# Shaping a minibinder for an MSP domain

A phenylalanine is the only aromatic residue in this binding site, a stretch of strands and loops that mixes charged, polar and aliphatic side chains. The site belongs to an MSP domain-containing protein from Soboliphyme baturini, and the binder is a helical minibinder of 71 residues.

Target sequence: MTGLQLEPGKRVSFNAPFLAKQKTAIRLTNKENWPIMYRISLTSPKRYNIDKMNGTLAVEASTLVVIYLNALKFREGMRDVITIEYCRIPQDYSLKFDEKFLSESDVVLRRTLPVHFNL

Starting binder: GRKLTKKESIEVERRLYDTYYSLFKAGAEPTHDLQHDVALKFMKDTGIDNRVAVMILANVAFNKAFDKLMQ

This is the structural model for those sequences.
């Protein structure tokens, strides 16, 4: 597989009852042939906390992103999506996350994971 | 299902914790799909039918096992 590998790769799930804060993880593995920087966002950010919203990954490097869901009252129609945007870090460039570099990049790749609420 | 006693709740949490931590040490990813599937199998194997109580205890056990793994 090439690109940014996600585990889980299809969705992020949280389990009823939603009476207390829950946590889950996404493993990001860089399967591109070059180092990347990445940024994570959510469509409903107030429902969540994420331990790291951005970072960098060397070739074949892996990291675990922890996502917390705050307690909530579930209602039908909630449609949350997690988005991971990333771009190549050029040779001899800093291996630190750079928001302006990513935002101004001509080529930004993205992966999306819907949130599933298991009732 | 019927309310679990305090003793039952302690034992359910302990058994779920041991299962989650064993799986994490064996390389399973600490995801909520894993949490959910383990808890449902536990209910089937034991005959406990109070899903709300078991899922509350599963969340507690999972979080403790996850925290232990990250140490």

Every structure and binding outcome here comes from computation, not experiment. Each variant makes substitutions in the running best binder and is compared with it. The starting design, which the prediction cannot place reliably on the target, is the first running best.

## Variant 1: Val52Ile

Val52 lies in the binder's third helix, with no known contacts. Following Val52Ile, the binder is predicted to bind about as tightly as the running best. The extra methylene leaves its position just as uncertain, and valine stays.

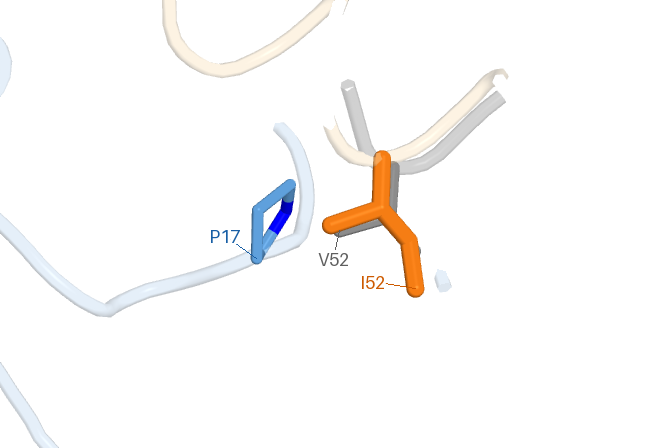
Val52Ile near target Pro17, with the old side chain gray, the new one orange and the target blue. Only one of the repeated predictions is pictured each time, with dashes for its possible hydrogen bonds; the discussion ignores those that don't recur across predictions.

## Variant 2: Phe66Glu

Next comes Phe66Glu, later in helix 3, where the ring has no assignable partner. The result is a predicted looser binder. Trading a large nonpolar surface for a charge could be costly, but neither design settles on the target, so this is conjecture. Phe66 stays.

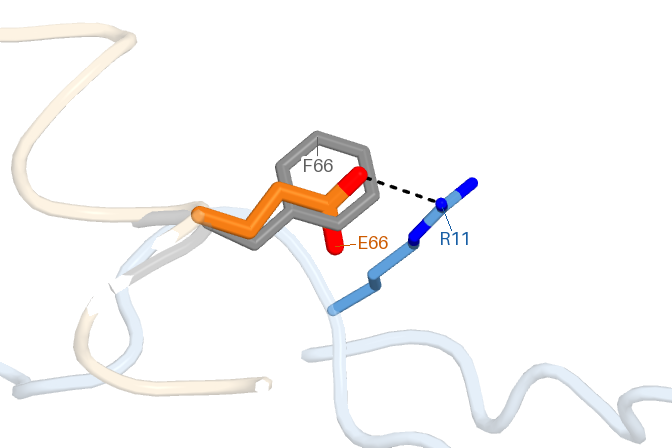
Phe66Glu with target Arg11, the old binder laid onto the new pose.

## Variant 3: Thr31Trp + Met55Tyr + Phe66Tyr

Thr31 sits in the loop before helix 2, and Met55 and Phe66 in helix 3, all without known contacts. Against the running best, these three aromatic substitutions likely lose on predicted binding. No dependable pose emerges to explain why, and the set is dropped.

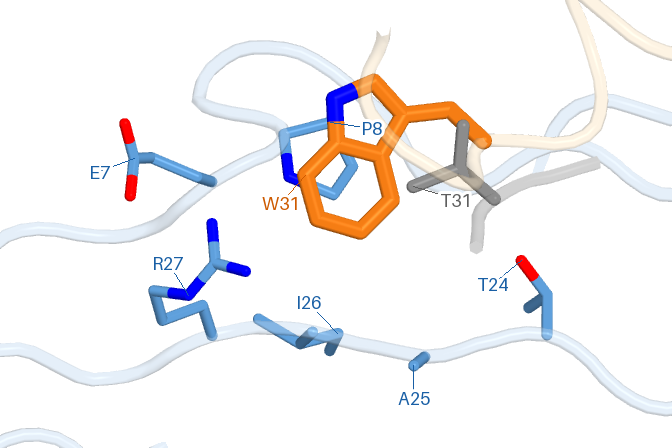
Thr31Trp with target Glu7, Pro8 and Thr24 through Arg27.

## Variant 4: Phe62Met

Phe62 is another helix 3 ring with no established partner. If the flexible methionine replaces it, the predicted verdict is weaker binding. The binder remains unplaced, so contacts offer no explanation. Phe62 stays.

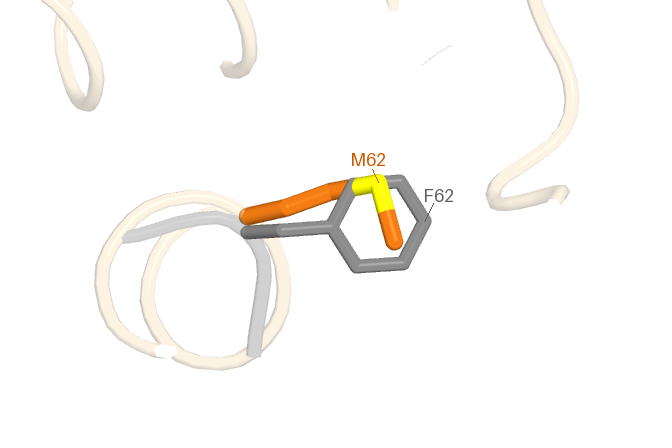
Phe62Met, the old binder laid onto the new pose, with no target residue near enough to draw.

## Variant 5: Gln35Met

Gln35, in helix 2, likewise has no contacts to go by. Following Gln35Met, the binder is expected to bind more tightly. It now takes a credible position, with Met35 against target Asn15. A nonpolar side chain of similar length may help the helix settle there. This becomes the running best.

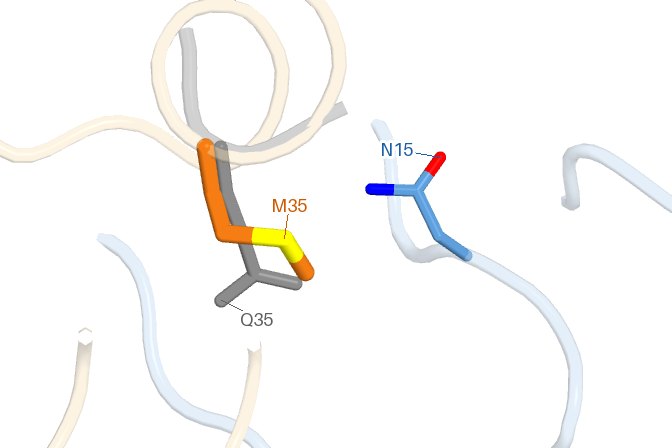
Gln35Met with target Asn15.

## Variant 6: Glu29Lys + Pro30Ala + Phe66Tyr

In the binder's loop, Glu29 forms a salt bridge with target Arg27 while lying close to the like-charged Glu7, and Pro30 makes a backbone-to-backbone hydrogen bond with target Ala25. Phe66 rests on target Lys23, Thr24, Ala25 and Val66. Substituting all three gives a predicted much looser binder.

The pose becomes unreliable again. Lysine could repel Arg27, alanine could loosen the loop, and the tyrosine hydroxyl could be awkward to bury, but these effects cannot be separated. None of the substitutions is kept.

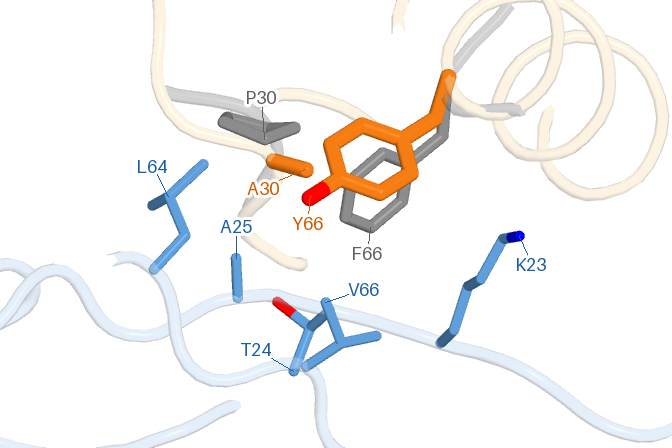
Phe66Tyr and Pro30Ala, laid onto the earlier pose, with target Lys23, Thr24, Ala25, Leu64 and Val66.

## Variant 7: His32Asn + His36Tyr + Asn63Ser

His32, in helix 2, touches target Phe14 and hydrogen-bonds with Asn15, Gln22, Lys23 and Thr24. His36 leans on target Asn15, and Asn63, in helix 3, on Lys23. Against the running best, the trio likely wins on predicted binding, and by a wide margin.

Asn32 retains hydrogen bonds to the same four residues, Tyr36 still covers Asn15, and Ser63 now hydrogen-bonds to Lys23. Binder Asp33 also gains a bond to Asn15. A compact amide can both donate and accept hydrogen bonds, which plausibly suits exposed strand backbone, though no single substitution can claim the gain. All three are carried forward.

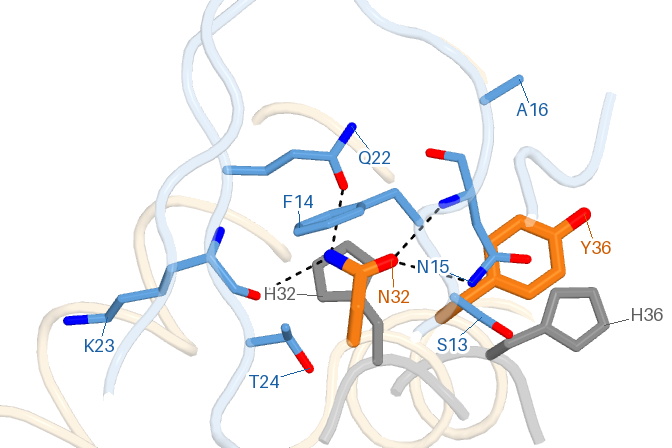
His32Asn and His36Tyr with target Ser13 through Ala16 and Gln22 through Thr24.

## Variant 8: Phe62Leu

Phe62 now lies against target Lys23. If leucine is introduced, the predicted verdict is severe impairment. The binder no longer holds a trustworthy position. Since methionine also fares worse here, the ring seems to supply something that other nonpolar side chains lack. Phe62 stays.

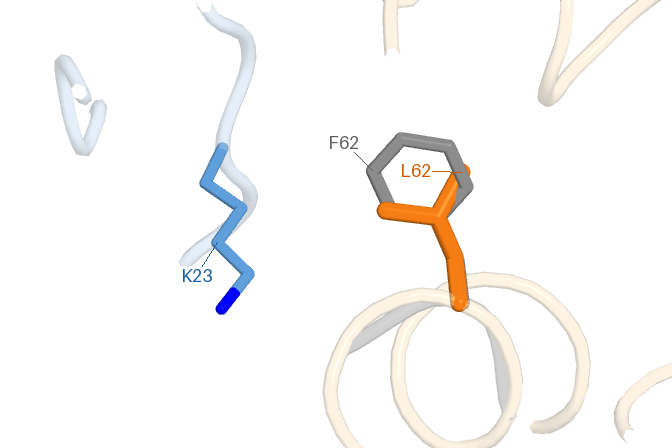
Phe62Leu, laid onto the earlier pose, with target Lys23.

## Variant 9: Pro30Gln

Pro30 holds the binder's loop to target Ala25 through a backbone hydrogen bond. Following Pro30Gln, the binder is predicted to bind far less tightly. Gln30 makes no lasting contact, and neighboring Glu29 loses its salt bridge to target Arg27, although Asp33 gains one to target Arg11. Proline restricts backbone rotation and probably holds the loop in a shape that fits the strand. It is retained.

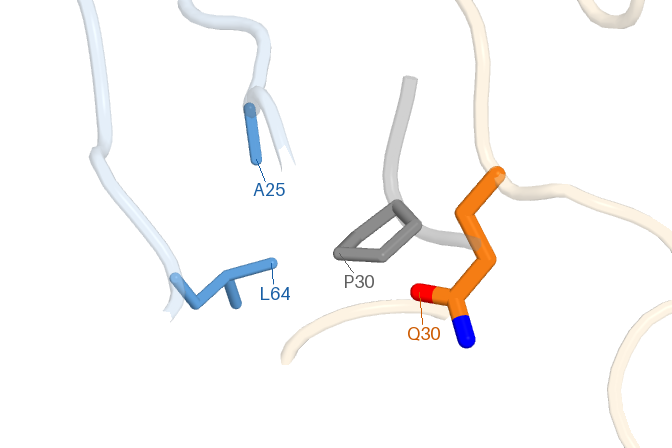
Pro30Gln with target Ala25 and Leu64.

## Variant 10: Glu29Gln

Glu29 is attracted by target Arg27 but sits near target Glu7. Glu29Gln removes its charge, and the result is a predicted looser binder. Gln29 touches both residues and hydrogen-bonds to Arg27, while binder Asp33 loses its bond to Asn15. Relief from repulsion apparently fails to repay the lost salt bridge. Glu29 stays.

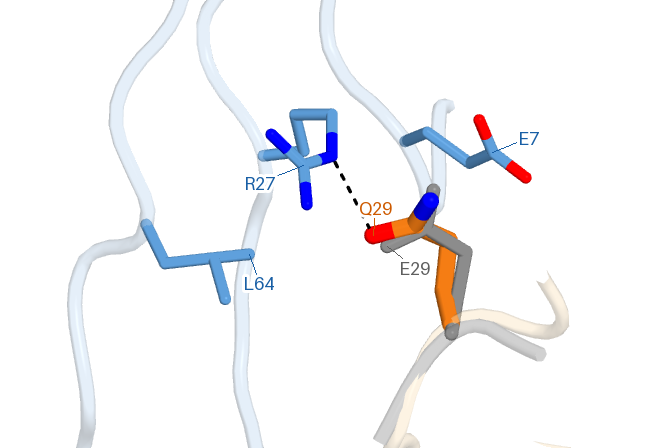
Glu29Gln with target Glu7, Arg27 and Leu64.

## Variant 11: Ala53Gln

Ala53, in helix 3, has no persistent contact with the target. Against the running best, Ala53Gln likely loses heavily on predicted binding. The pose becomes uncertain, which direct contacts do not explain. Perhaps the larger side chain disturbs packing among the binder's own helices. Alanine stays.

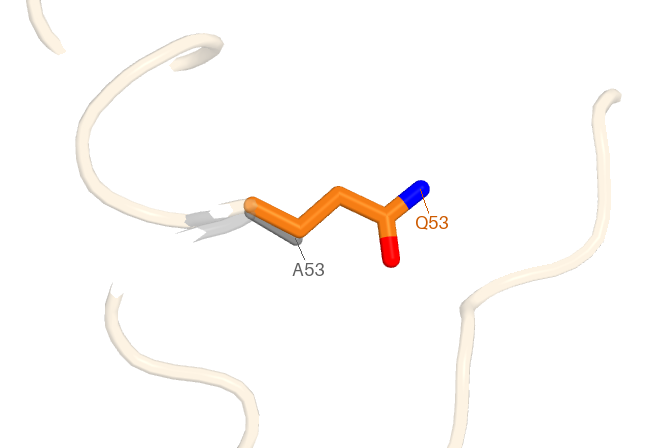
Ala53Gln, laid onto the earlier pose, with no target residue near enough to draw.

## Variant 12: Glu29Leu

Glu29 still pairs with target Arg27, with target Glu7 close by. If leucine takes its place, the predicted verdict is improvement. Leu29 lies against both residues, and Pro30 regains packing on target Ala25, while Phe62 loses its packing on Lys23.

Glutamine also removes the charge yet fares worse, so neutrality alone is not enough. Leucine probably succeeds by covering the hydrocarbon stems of the two charged side chains. It joins the running best.

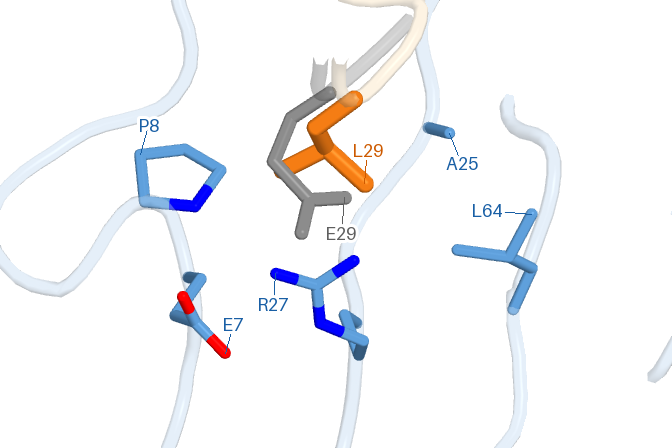
Glu29Leu with target Glu7, Pro8, Ala25, Arg27 and Leu64.

## Variant 13: Met35Gln

Met35 by now only grazes target Gln22, and Met35Gln restores the starting residue. Following this substitution, the binder is expected to bind more tightly. Gln35 merely brushes target Asn15, but elsewhere Thr31 meets target Pro8, Asn32 packs against Ser13, and Asp33 forms a salt bridge with Arg11.

The benefit appears indirect, perhaps a small shift of helix 2. Methionine's earlier advantage seems to depend on surroundings that have since changed. Gln35 is carried forward.

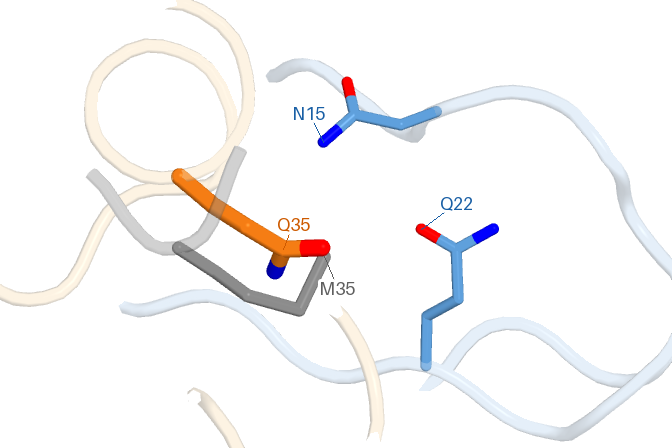
Met35Gln with target Asn15 and Gln22.

## Variant 14: Leu29Glu + Tyr36His + Arg51Lys

Leu29 covers target Glu7 and Arg27, and Tyr36 covers Asn15 and Asn118. Both Tyr36 and Arg51, in helix 3, hydrogen-bond to the backbone of the target's last residue, Leu119. Changing all three yields a predicted looser binder.

Glu29 recovers its salt bridge along with the nearby like charge. Lys51 keeps the bond to Leu119, whereas the shorter His36 loses it. The outcome agrees with the earlier preference for Leu29, but the blame cannot be apportioned. The set is dropped.

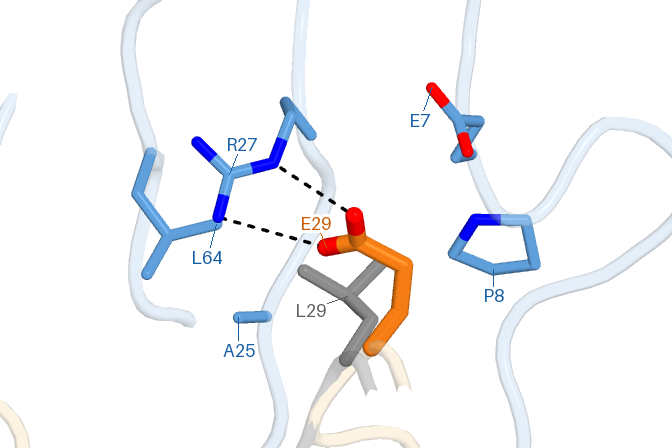
Leu29Glu with target Glu7, Pro8, Ala25, Arg27 and Leu64.

## Variant 15: Phe62Leu

In the current running best, Phe62 makes only glancing contact with target Lys23. Against this design, Phe62Leu likely loses by a large margin on predicted binding. Leu62 grazes Lys23 too, so the local contact explains little. Farther away, Thr31 leaves target Pro8, and Asp33 loses its links to Arg11 and Asn118. The ring may support the binder's own fold and thereby position these residues. Phe62 stays.

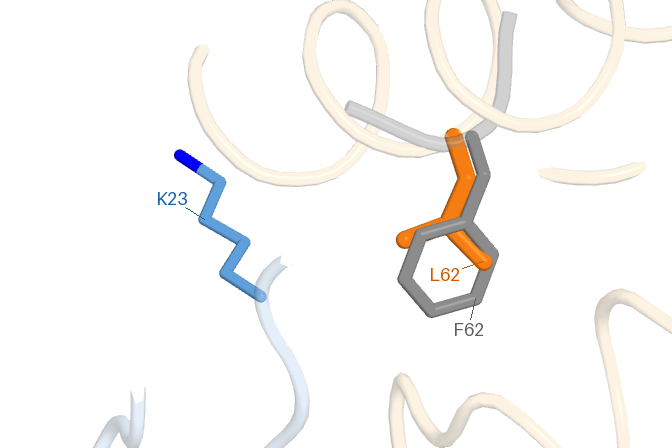
Phe62Leu with target Lys23.

## Variant 16: Ile56Tyr + Phe66Ile + Met70Ile

Along helix 3, Ile56 rests on target Pro17, Phe66 spans target Lys23, Thr24, Ala25, Leu64 and Val66, and Met70 meets target Leu64. If all three are substituted, the predicted verdict is major impairment.

Ile66 reaches only Lys23 and Val66, while Tyr56 and Ile70 just skim the surface. Asp33 again loses Arg11 and Asn118. Poorer nonpolar packing along the helix is a likely cause, though no one substitution is isolated. None is kept.

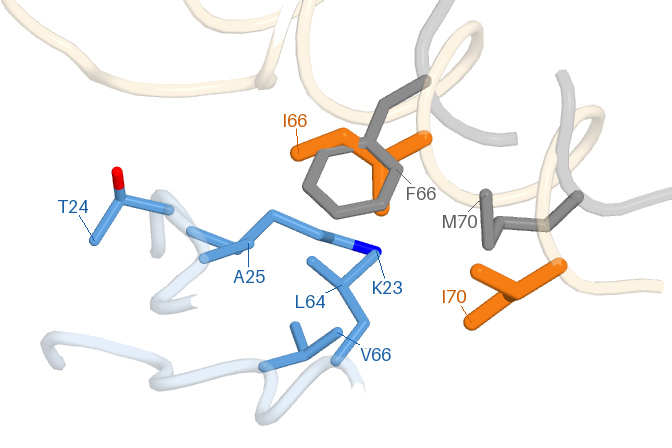
Phe66Ile and Met70Ile with target Lys23, Thr24, Ala25, Leu64 and Val66.

## Variant 17: Asp67Asn

Asp67, in helix 3, forms a salt bridge with target Lys23. Following Asp67Asn, the binder is predicted to bind about as tightly as the running best. Asn67 hydrogen-bonds to the same lysine, suggesting that a polar partner suffices without the charge. Asp67 stays.

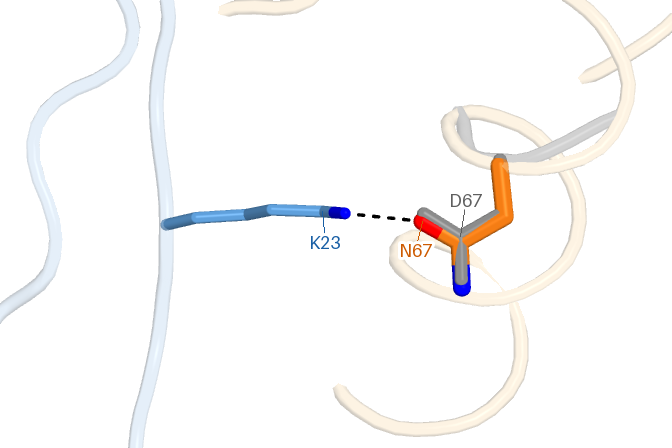
Asp67Asn with target Lys23.

## The final design

The overall best is variant 13, which differs from the start by Glu29Leu + His32Asn + His36Tyr + Asn63Ser. It is predicted to bind far better than the starting design, with a confidently modelled interface.

Final binder: GRKLTKKESIEVERRLYDTYYSLFKAGALPTNDLQYDVALKFMKDTGIDNRVAVMILANVAFSKAFDKLMQ

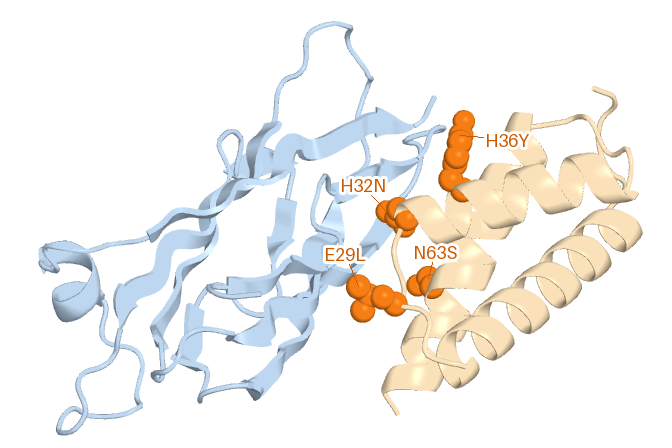
The final complex, with the target pale blue, the binder pale orange and side chains that differ from the start as orange spheres.

## What this target wants from a binder

In the binder's loop, the predictions favor nonpolar leucine at 29, across target Glu7 and Arg27, and proline at 30, bonded to the backbone of target Ala25. In helix 2, they favor hydrogen bonding: Asn32 along the target's strands, Asp33 toward Arg11, Ser13 and Asn118, and Tyr36 reaching Leu119. The evidence for Asn32 and Tyr36 comes from grouped substitutions, and Ser63, which arrives with them, has no steady final contact.

Helix 3 supplies broad nonpolar packing, with Ile56 on target Pro17, Phe66 across the surface from Lys23 to Val66, and Met70 on Leu64. Its polar contacts include Arg51 to target Leu119 and position 67 to Lys23, where aspartate and asparagine serve about equally.

The predictions disfavor glutamine at 29, 30 or 53 and an aliphatic replacement for Phe62, and every variant that replaces Phe66 fares worse. Ala53 and Phe62 are worth preserving despite having little or no target contact, while the preferred residue at 35 depends on the rest of the design.